Side-chain replacements in a minibinder against a bacterial low-complexity protein

The target was a low-complexity protein from bacteria: MTNVEQLLRQYWAGERDFKRINLHAADLKEVCLIDADLEEANLEGANLYRANLKGSCLYRTNLARSNLREANLSGAEMWKIDLGQANLEETDLSGANLNGAYLWKAKLCIANLERAYLKEVNLVQCDLWRANLRGAYLIGANLTGASLKGACLERAKYDEKTIFPDDFDPISAGMQPCEGY

The starting minibinder was: MSERDRLIREAERIVREGEELLRETRGADAGDPEEVARIRREKDALSRRDVRVVLRLLELLALEPDEEMDDAIYAAKAIREEVFEAFDELRER

In silico complex, binder last:
Amino acid sequence: MTNVEQLLRQYWAGERDFKRINLHAADLKEVCLIDADLEEANLEGANLYRANLKGSCLYRTNLARSNLREANLSGAEMWKIDLGQANLEETDLSGANLNGAYLWKAKLCIANLERAYLKEVNLVQCDLWRANLRGAYLIGANLTGASLKGACLERAKYDEKTIFPDDFDPISAGMQPCEGY
Amino acid sequence: MSERDRLIREAERIVREGEELLRETRGADAGDPEEVARIRREKDALSRRDVRVVLRLLELLALEPDEEMDDAIYAAKAIREEVFEAFDELRER
């Protein structure tokens, strides 16, 4: 019996505490893990295509190089998560807490980050083509080298510590400067 | 009382409970496994309530901008982060 089969049987039986579980490179396509506690889990390289992780806890979880395309992570607890080089295309991250997350070179094309919390996030060299960042909190975020072509940043918040890609004007994009946030 | 007002009050209650839990966590005995386990359970319960309130407030904000709801969401997420950080420190002691 694989670790994935055991996880799903436990989840079906009502278990939600999977802190520190090792699911390295696991096949988790289309699984339902709503409200699962995956704090500090190892999901590096896992396939979570169309998985439902709404409201889950992923605090300090390793999801580097994972496939989260079309996954639902709305409202998830993702601070200090490692998503380096992850595929987050068309992922629902609305309202998710990504404060302090590591998203270096992540693919976020067409991702929904509406009202996501991205304080001090590392978005260096990520691809945000046509991403929805409407109302997102980018206070202190590092967007060096990121692609924001076609992204919606209307009413997104930033401060003097936020670092934008070259030739990007936050005022023209409809962003709001935040004092003391 | 409107749903908006009720949710803002619940978020404020979550913040106050979180502040109390933060003080308890910082004063806790790291060598007492029953105390650490109790605090972990309270942290997890607070987080679940917080997420539910935040998600509902986000649904309402999609209908109409509201600075008070925005502030409530931000405060609720901030206290949860502080509690989680304090608990990590407790485990490391």

All structures and effects on binding here were computed rather than measured, and may be mistaken.

1. The replacement F84M changed a phenylalanine in binder helix 3 that rested against the target's Tyr59 and Trp79. The variant ranked lower than the starting design, which remained the baseline. The model could not place it reliably on the target. A flexible methionine probably matched these aromatic side chains less well than a flat ring did.

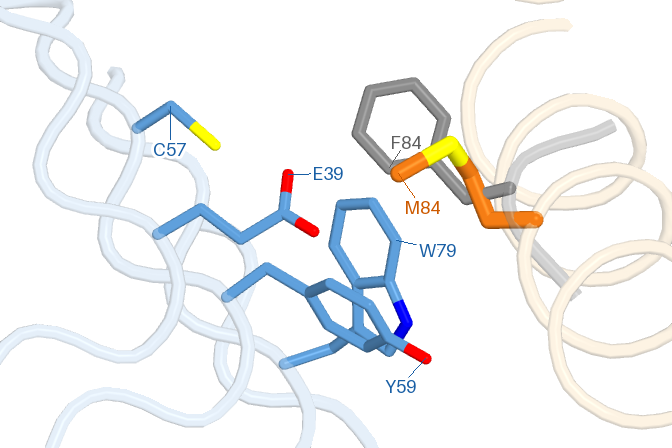
F84M near target Tyr59 and Trp79, with the old side chain in gray, the new one in orange and target residues in blue. Each close-up shows one of several predicted models, with close polar atoms joined by dashes; the description keeps to bonds found in a majority of the models.

2. D44N and F84L came together. Asp44, in binder helix 2, formed a salt bridge with target Lys19 but lay near the like-charged Asp37, while binder Phe84 touched target Tyr59 and Trp79. By the model, this variant was less likely to bind. No dependable complex emerged. Losing the ring may again have mattered, but the effects of the two replacements could not be separated.

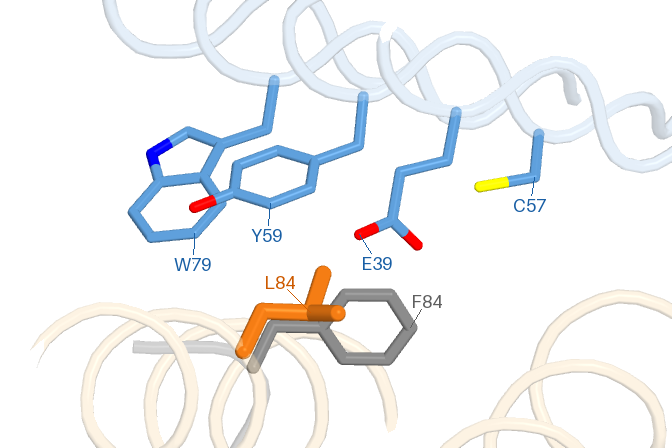
F84L beside the target's Glu39, Cys57, Tyr59 and Trp79.

3. S47D put an acid in place of a helix 2 serine that had no steady contact with the target. The design ranked lower, and its position on the target was uncertain. Repulsion was a plausible cause, since this stretch of the binder faced the target's acidic Asp37, Glu39 and Glu77.

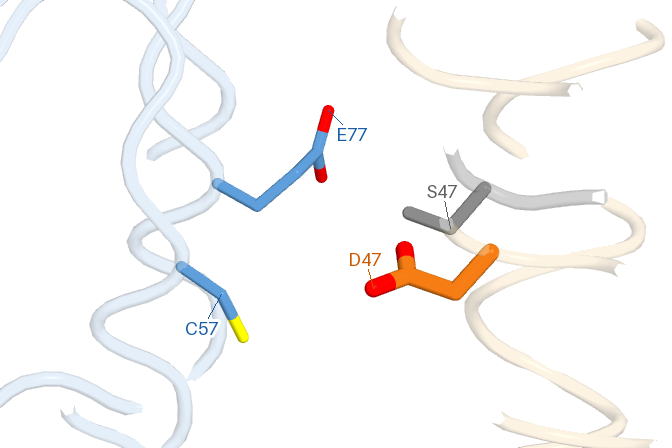
S47D with target Cys57 and Glu77.

4. K77L replaced a helix 3 lysine that hydrogen-bonded to the backbone of target Gly95 and lay along Asn97 and Tyr117. Binding was predicted to be weaker. The model settled on no clear arrangement, but leucine's shorter, branched side chain cannot donate a hydrogen bond, and it probably suited this partly polar site poorly.

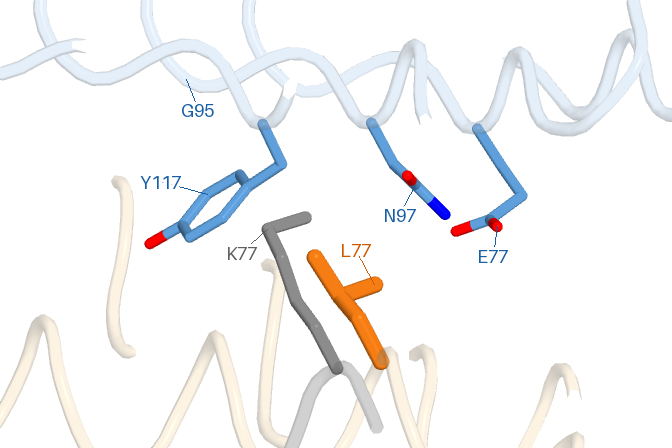
K77L among target Glu77, Gly95, Asn97 and Tyr117.

5. L61V and E85D shortened two binder side chains: Leu61 in helix 2, which touched target Arg115, and Glu85 in helix 3, which paired with target Lys80. The ranking was about the same, and neither replacement was kept. Val61 still reached Arg115, while Asp85 held the salt bridge and added a hydrogen bond to target Trp79. The shorter residues apparently did much the same work.

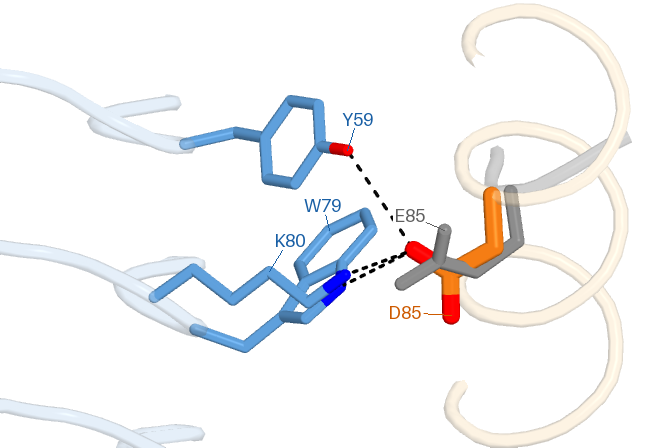
E85D near the target's Trp79 and Lys80.

6. In helix 3, D70L removed an aspartate that made a salt bridge with target Arg115 and a hydrogen bond with target Tyr137. The model judged the variant less likely to bind and gave no trustworthy placement for it. Leucine could supply neither polar interaction, which may explain the drop.

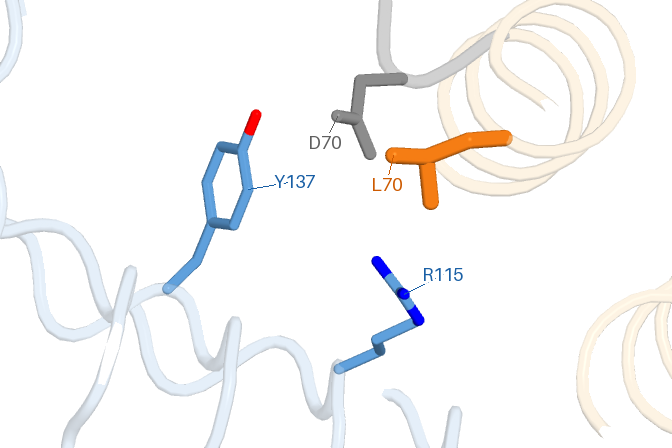
D70L alongside target Arg115 and Tyr137.

7. S47K changed the helix 2 serine that lacked a steady partner, and Y74M changed a helix 3 tyrosine lying against target Tyr117 and Tyr137. This variant ranked higher and became the baseline. Binder Lys47 formed salt bridges with target Asp37 and Glu39 and touched Cys57, while binder Met74 kept the tyrosine contacts. Elsewhere, binder Leu55 reached target Gly55, and target Arg115 lost its links to binder Leu61 and Asp70. A positive charge facing an acidic patch was an appealing explanation, consistent with S47D, though neither replacement was tested alone.

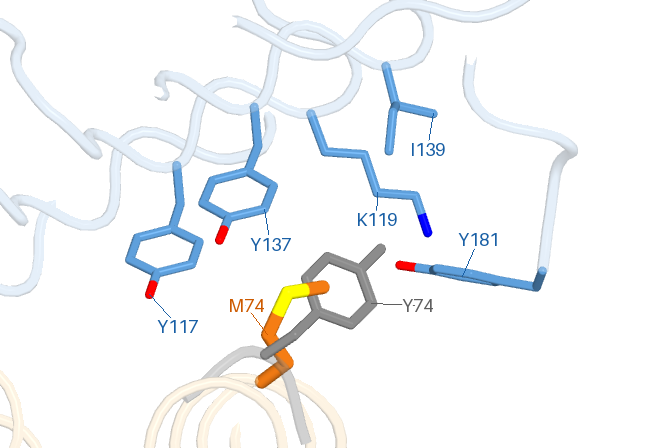
Y74M with target Tyr117, Tyr137 and their neighbors.

8. K77H and E85L both fell in helix 3, where Lys77 touched target Asn97 and Tyr117 and Glu85 paired with target Lys80. Predicted binding hardly changed, so the baseline stood. His77 preserved the packing and hydrogen-bonded to Asn97, whereas Leu85 only grazed target Trp79. The Lys80 salt bridge seemed dispensable, unless a gain from histidine masked its loss.

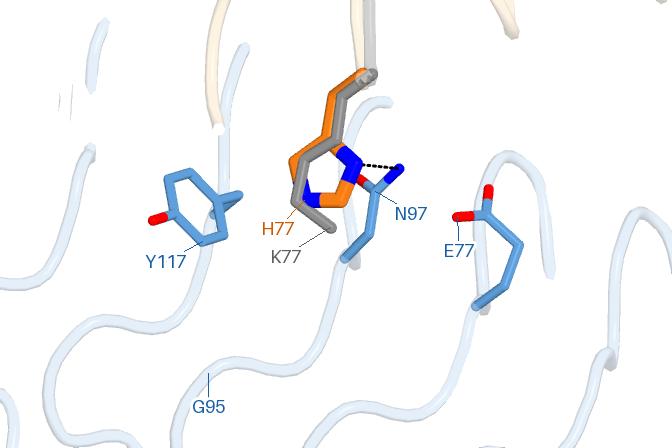
K77H near target Gly95, Asn97 and Tyr117.

9. L58R replaced a helix 2 leucine that sat against target Gly95, and F84I replaced the helix 3 ring that met target Tyr59 and Trp79. The pair ranked far lower, with no reliable bound structure. Arginine may have been too long and polar for a close approach to the target backbone, and isoleucine lacked an aromatic face. Either or both could have been responsible.

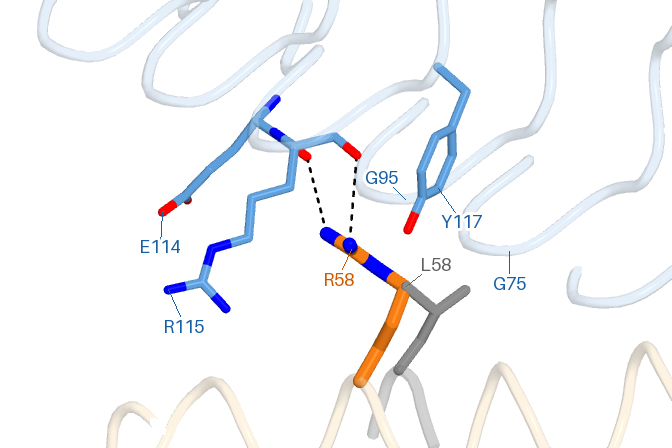
L58R beside target Gly95, Glu114 and Arg115.

10. K77R exchanged one basic residue for another in helix 3, where the lysine lay against target Asn97 and Tyr117. The variant was predicted to bind far more tightly and became the baseline. Binder Arg77 kept those contacts, added packing and a salt bridge with the target's Glu77, and hydrogen-bonded to the backbone of target Gly95. Binder Glu81 lost its hydrogen bond to target Asn99. Arginine's longer reach and broad guanidinium group probably let it engage the acid and the backbone at once.

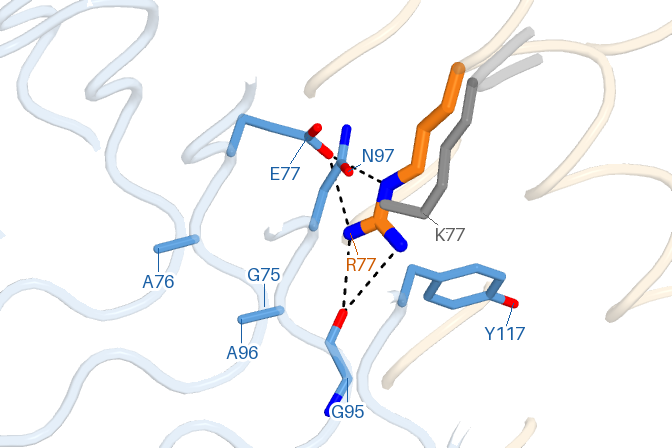
K77R among the target's Glu77, Gly95, Asn97 and Tyr117.

11. E81M altered a helix 3 glutamate that leaned on target Trp79 and hydrogen-bonded to Asn97. It ranked lower than the baseline. Met81 touched target Trp79 and Asn99, and binder Val51 gained contact with target Cys57, but the hydrogen bond was gone. Nonpolar contact apparently could not make up for a polar partner to the asparagine.

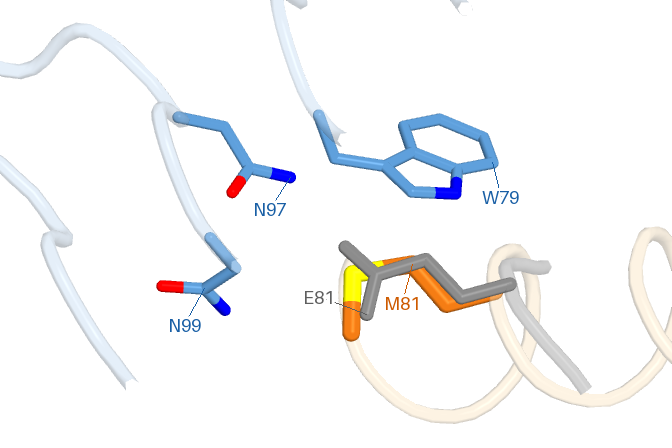
E81M with target Trp79, Asn97 and Asn99.

12. E85F placed a ring in helix 3 where glutamate now touched target Trp79 and paired with Lys80. Binding became less likely, by the model. Phe85 found no lasting partner, although binder Val51 again reached target Cys57. Because the variant carrying Leu85 had tolerated losing the salt bridge, the cost may have come partly from leaving a large hydrophobic ring unused.

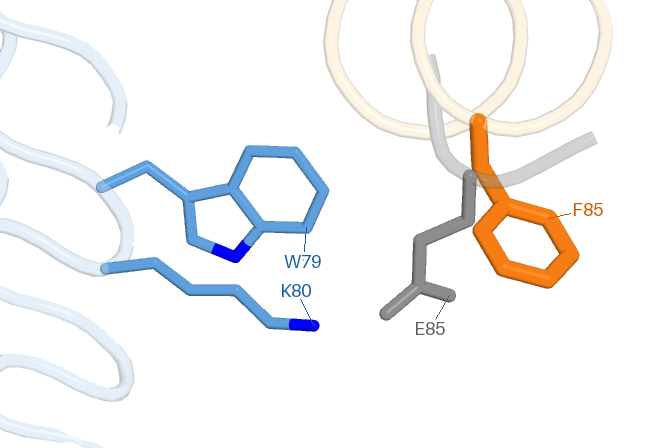
E85F near target Trp79 and Lys80.

13. V51I added a carbon to a helix 2 valine that touched target Glu77. The design ranked higher, and Ile51 was carried forward in the baseline. It contacted target Cys57 as well as Glu77, suggesting that it filled the space more fully. Nearby, binder Leu55 met target Lys54, binder Arg80 met target Trp79, and binder Glu81 regained its hydrogen bond to target Asn99. The binder's Ile73 and Glu85 lost their target contacts.

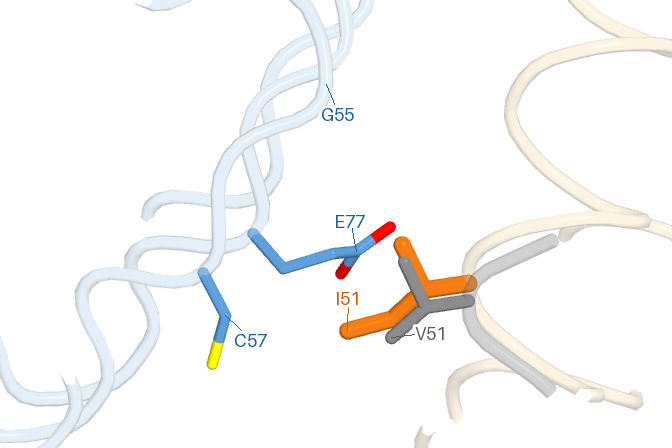
V51I beside target Gly55, Cys57 and Glu77.

14. D88K reversed the charge of a helix 3 aspartate that hydrogen-bonded to target Tyr59 and formed a salt bridge with Arg60. The prediction was for weaker binding. Lys88 lost these interactions and brought a positive charge close to Arg60. That probably outweighed the polar contacts gained elsewhere by binder Asp44 and Asp70.

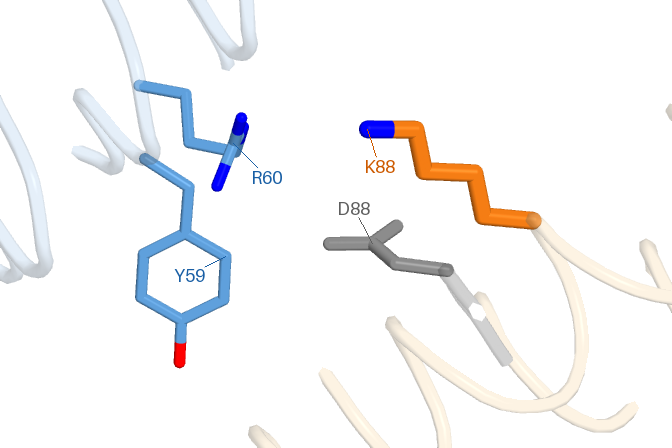
D88K with the target's Tyr59 and Arg60.

15. Near the end of helix 3, R91M removed an arginine paired with target Glu40. The variant ranked about level with the baseline and was not adopted. Met91 made no consistent contact, and binder Arg77 lost its packing against target Glu77. The Glu40 salt bridge seemed to contribute little, as is common for charge pairs exposed to water.

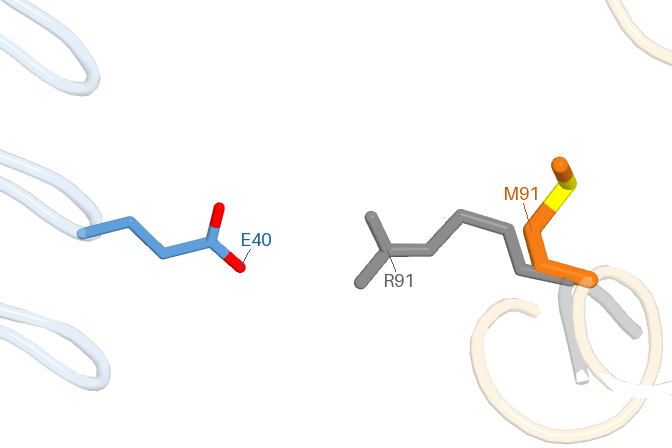
R91M near target Glu40.

16. I51L changed the helix 2 isoleucine that touched target Cys57 and Glu77, and F84M changed the helix 3 phenylalanine against target Tyr59 and Trp79. The model found this variant far less likely to bind. Leu51 retained only Glu77 and Met84 only Tyr59, and binder Arg80 also lost contact with Trp79. Poorer packing at both sites was the likely cause. F84M alone had lowered the ranking earlier, but the share due to I51L was unknown.

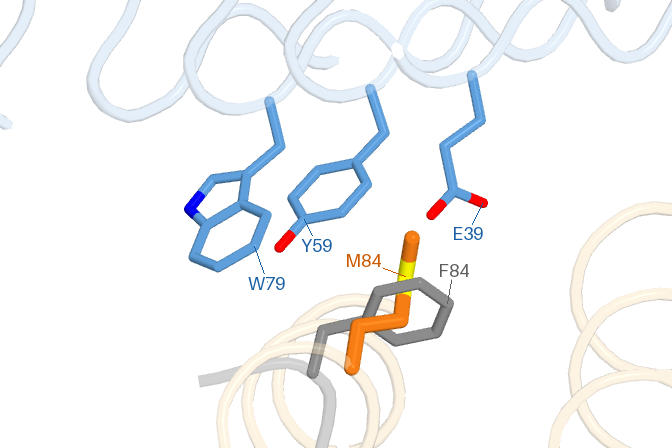
F84M alongside target Glu39, Tyr59 and Trp79.

17. D88S put a small neutral residue in place of the helix 3 aspartate that engaged target Tyr59 and Arg60. The variant ranked lower. Ser88 held neither partner, although binder Asp44 and Asp70 again gained polar contacts. Since serine introduced no repulsion, the result suggested that the aspartate's own interactions mattered.

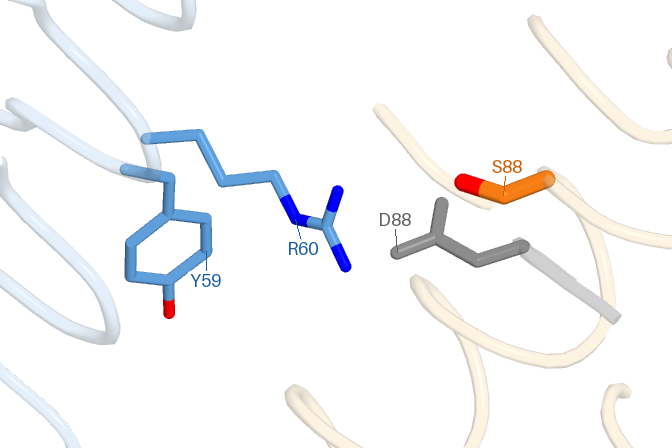
D88S beside target Tyr59 and Arg60.

The best design was variant 13, which carried S47K, V51I, Y74M and K77R and ranked far higher than the start: MSERDRLIREAERIVREGEELLRETRGADAGDPEEVARIRREKDALKRRDIRVVLRLLELLALEPDEEMDDAIMAARAIREEVFEAFDELRER

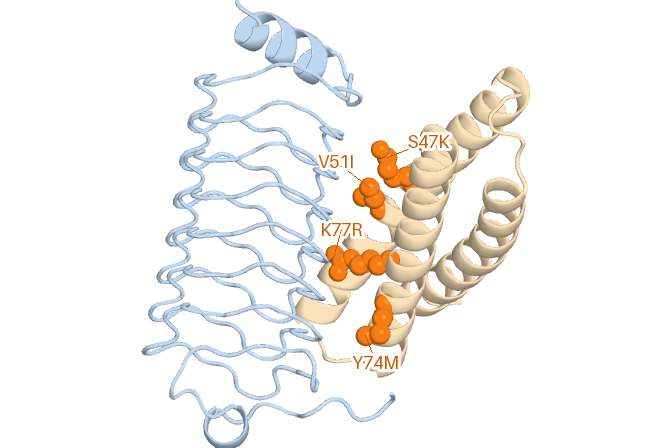
The final complex, with the target in pale blue, the binder in pale orange and side chains that differ from the start as orange spheres.

The predictions favored an interface carried by binder helices 2 and 3. The clearest gain came from arginine at binder position 77, reaching target Glu77 and the Gly95 backbone. Along the same helix, they favored an aromatic ring at 84 against target Tyr59 and Trp79, a hydrogen-bonding glutamate at 81 for target Asn97 and Asn99, and an acid at 88 for target Tyr59 and Arg60. Binder Arg80, never varied, also engaged target Glu77 and Trp79. On helix 2, they favored isoleucine at 51 over target Cys57 and Glu77, and the best design kept Leu55 and Leu58 against target glycines. Lysine at 47, facing target Asp37 and Glu39, was favored in combination with methionine at 74.

Binder positions 61 and 91 appeared more forgiving, as did 85 apart from phenylalanine. The predictions argued against an acid at 47, against the nonpolar residues tried at 70, 77 and 81, against giving up the ring at 84, and against removing or reversing the charge at 88. Arginine at 58 and leucine at 51 remained suspect, though each was tried only alongside a replacement of Phe84.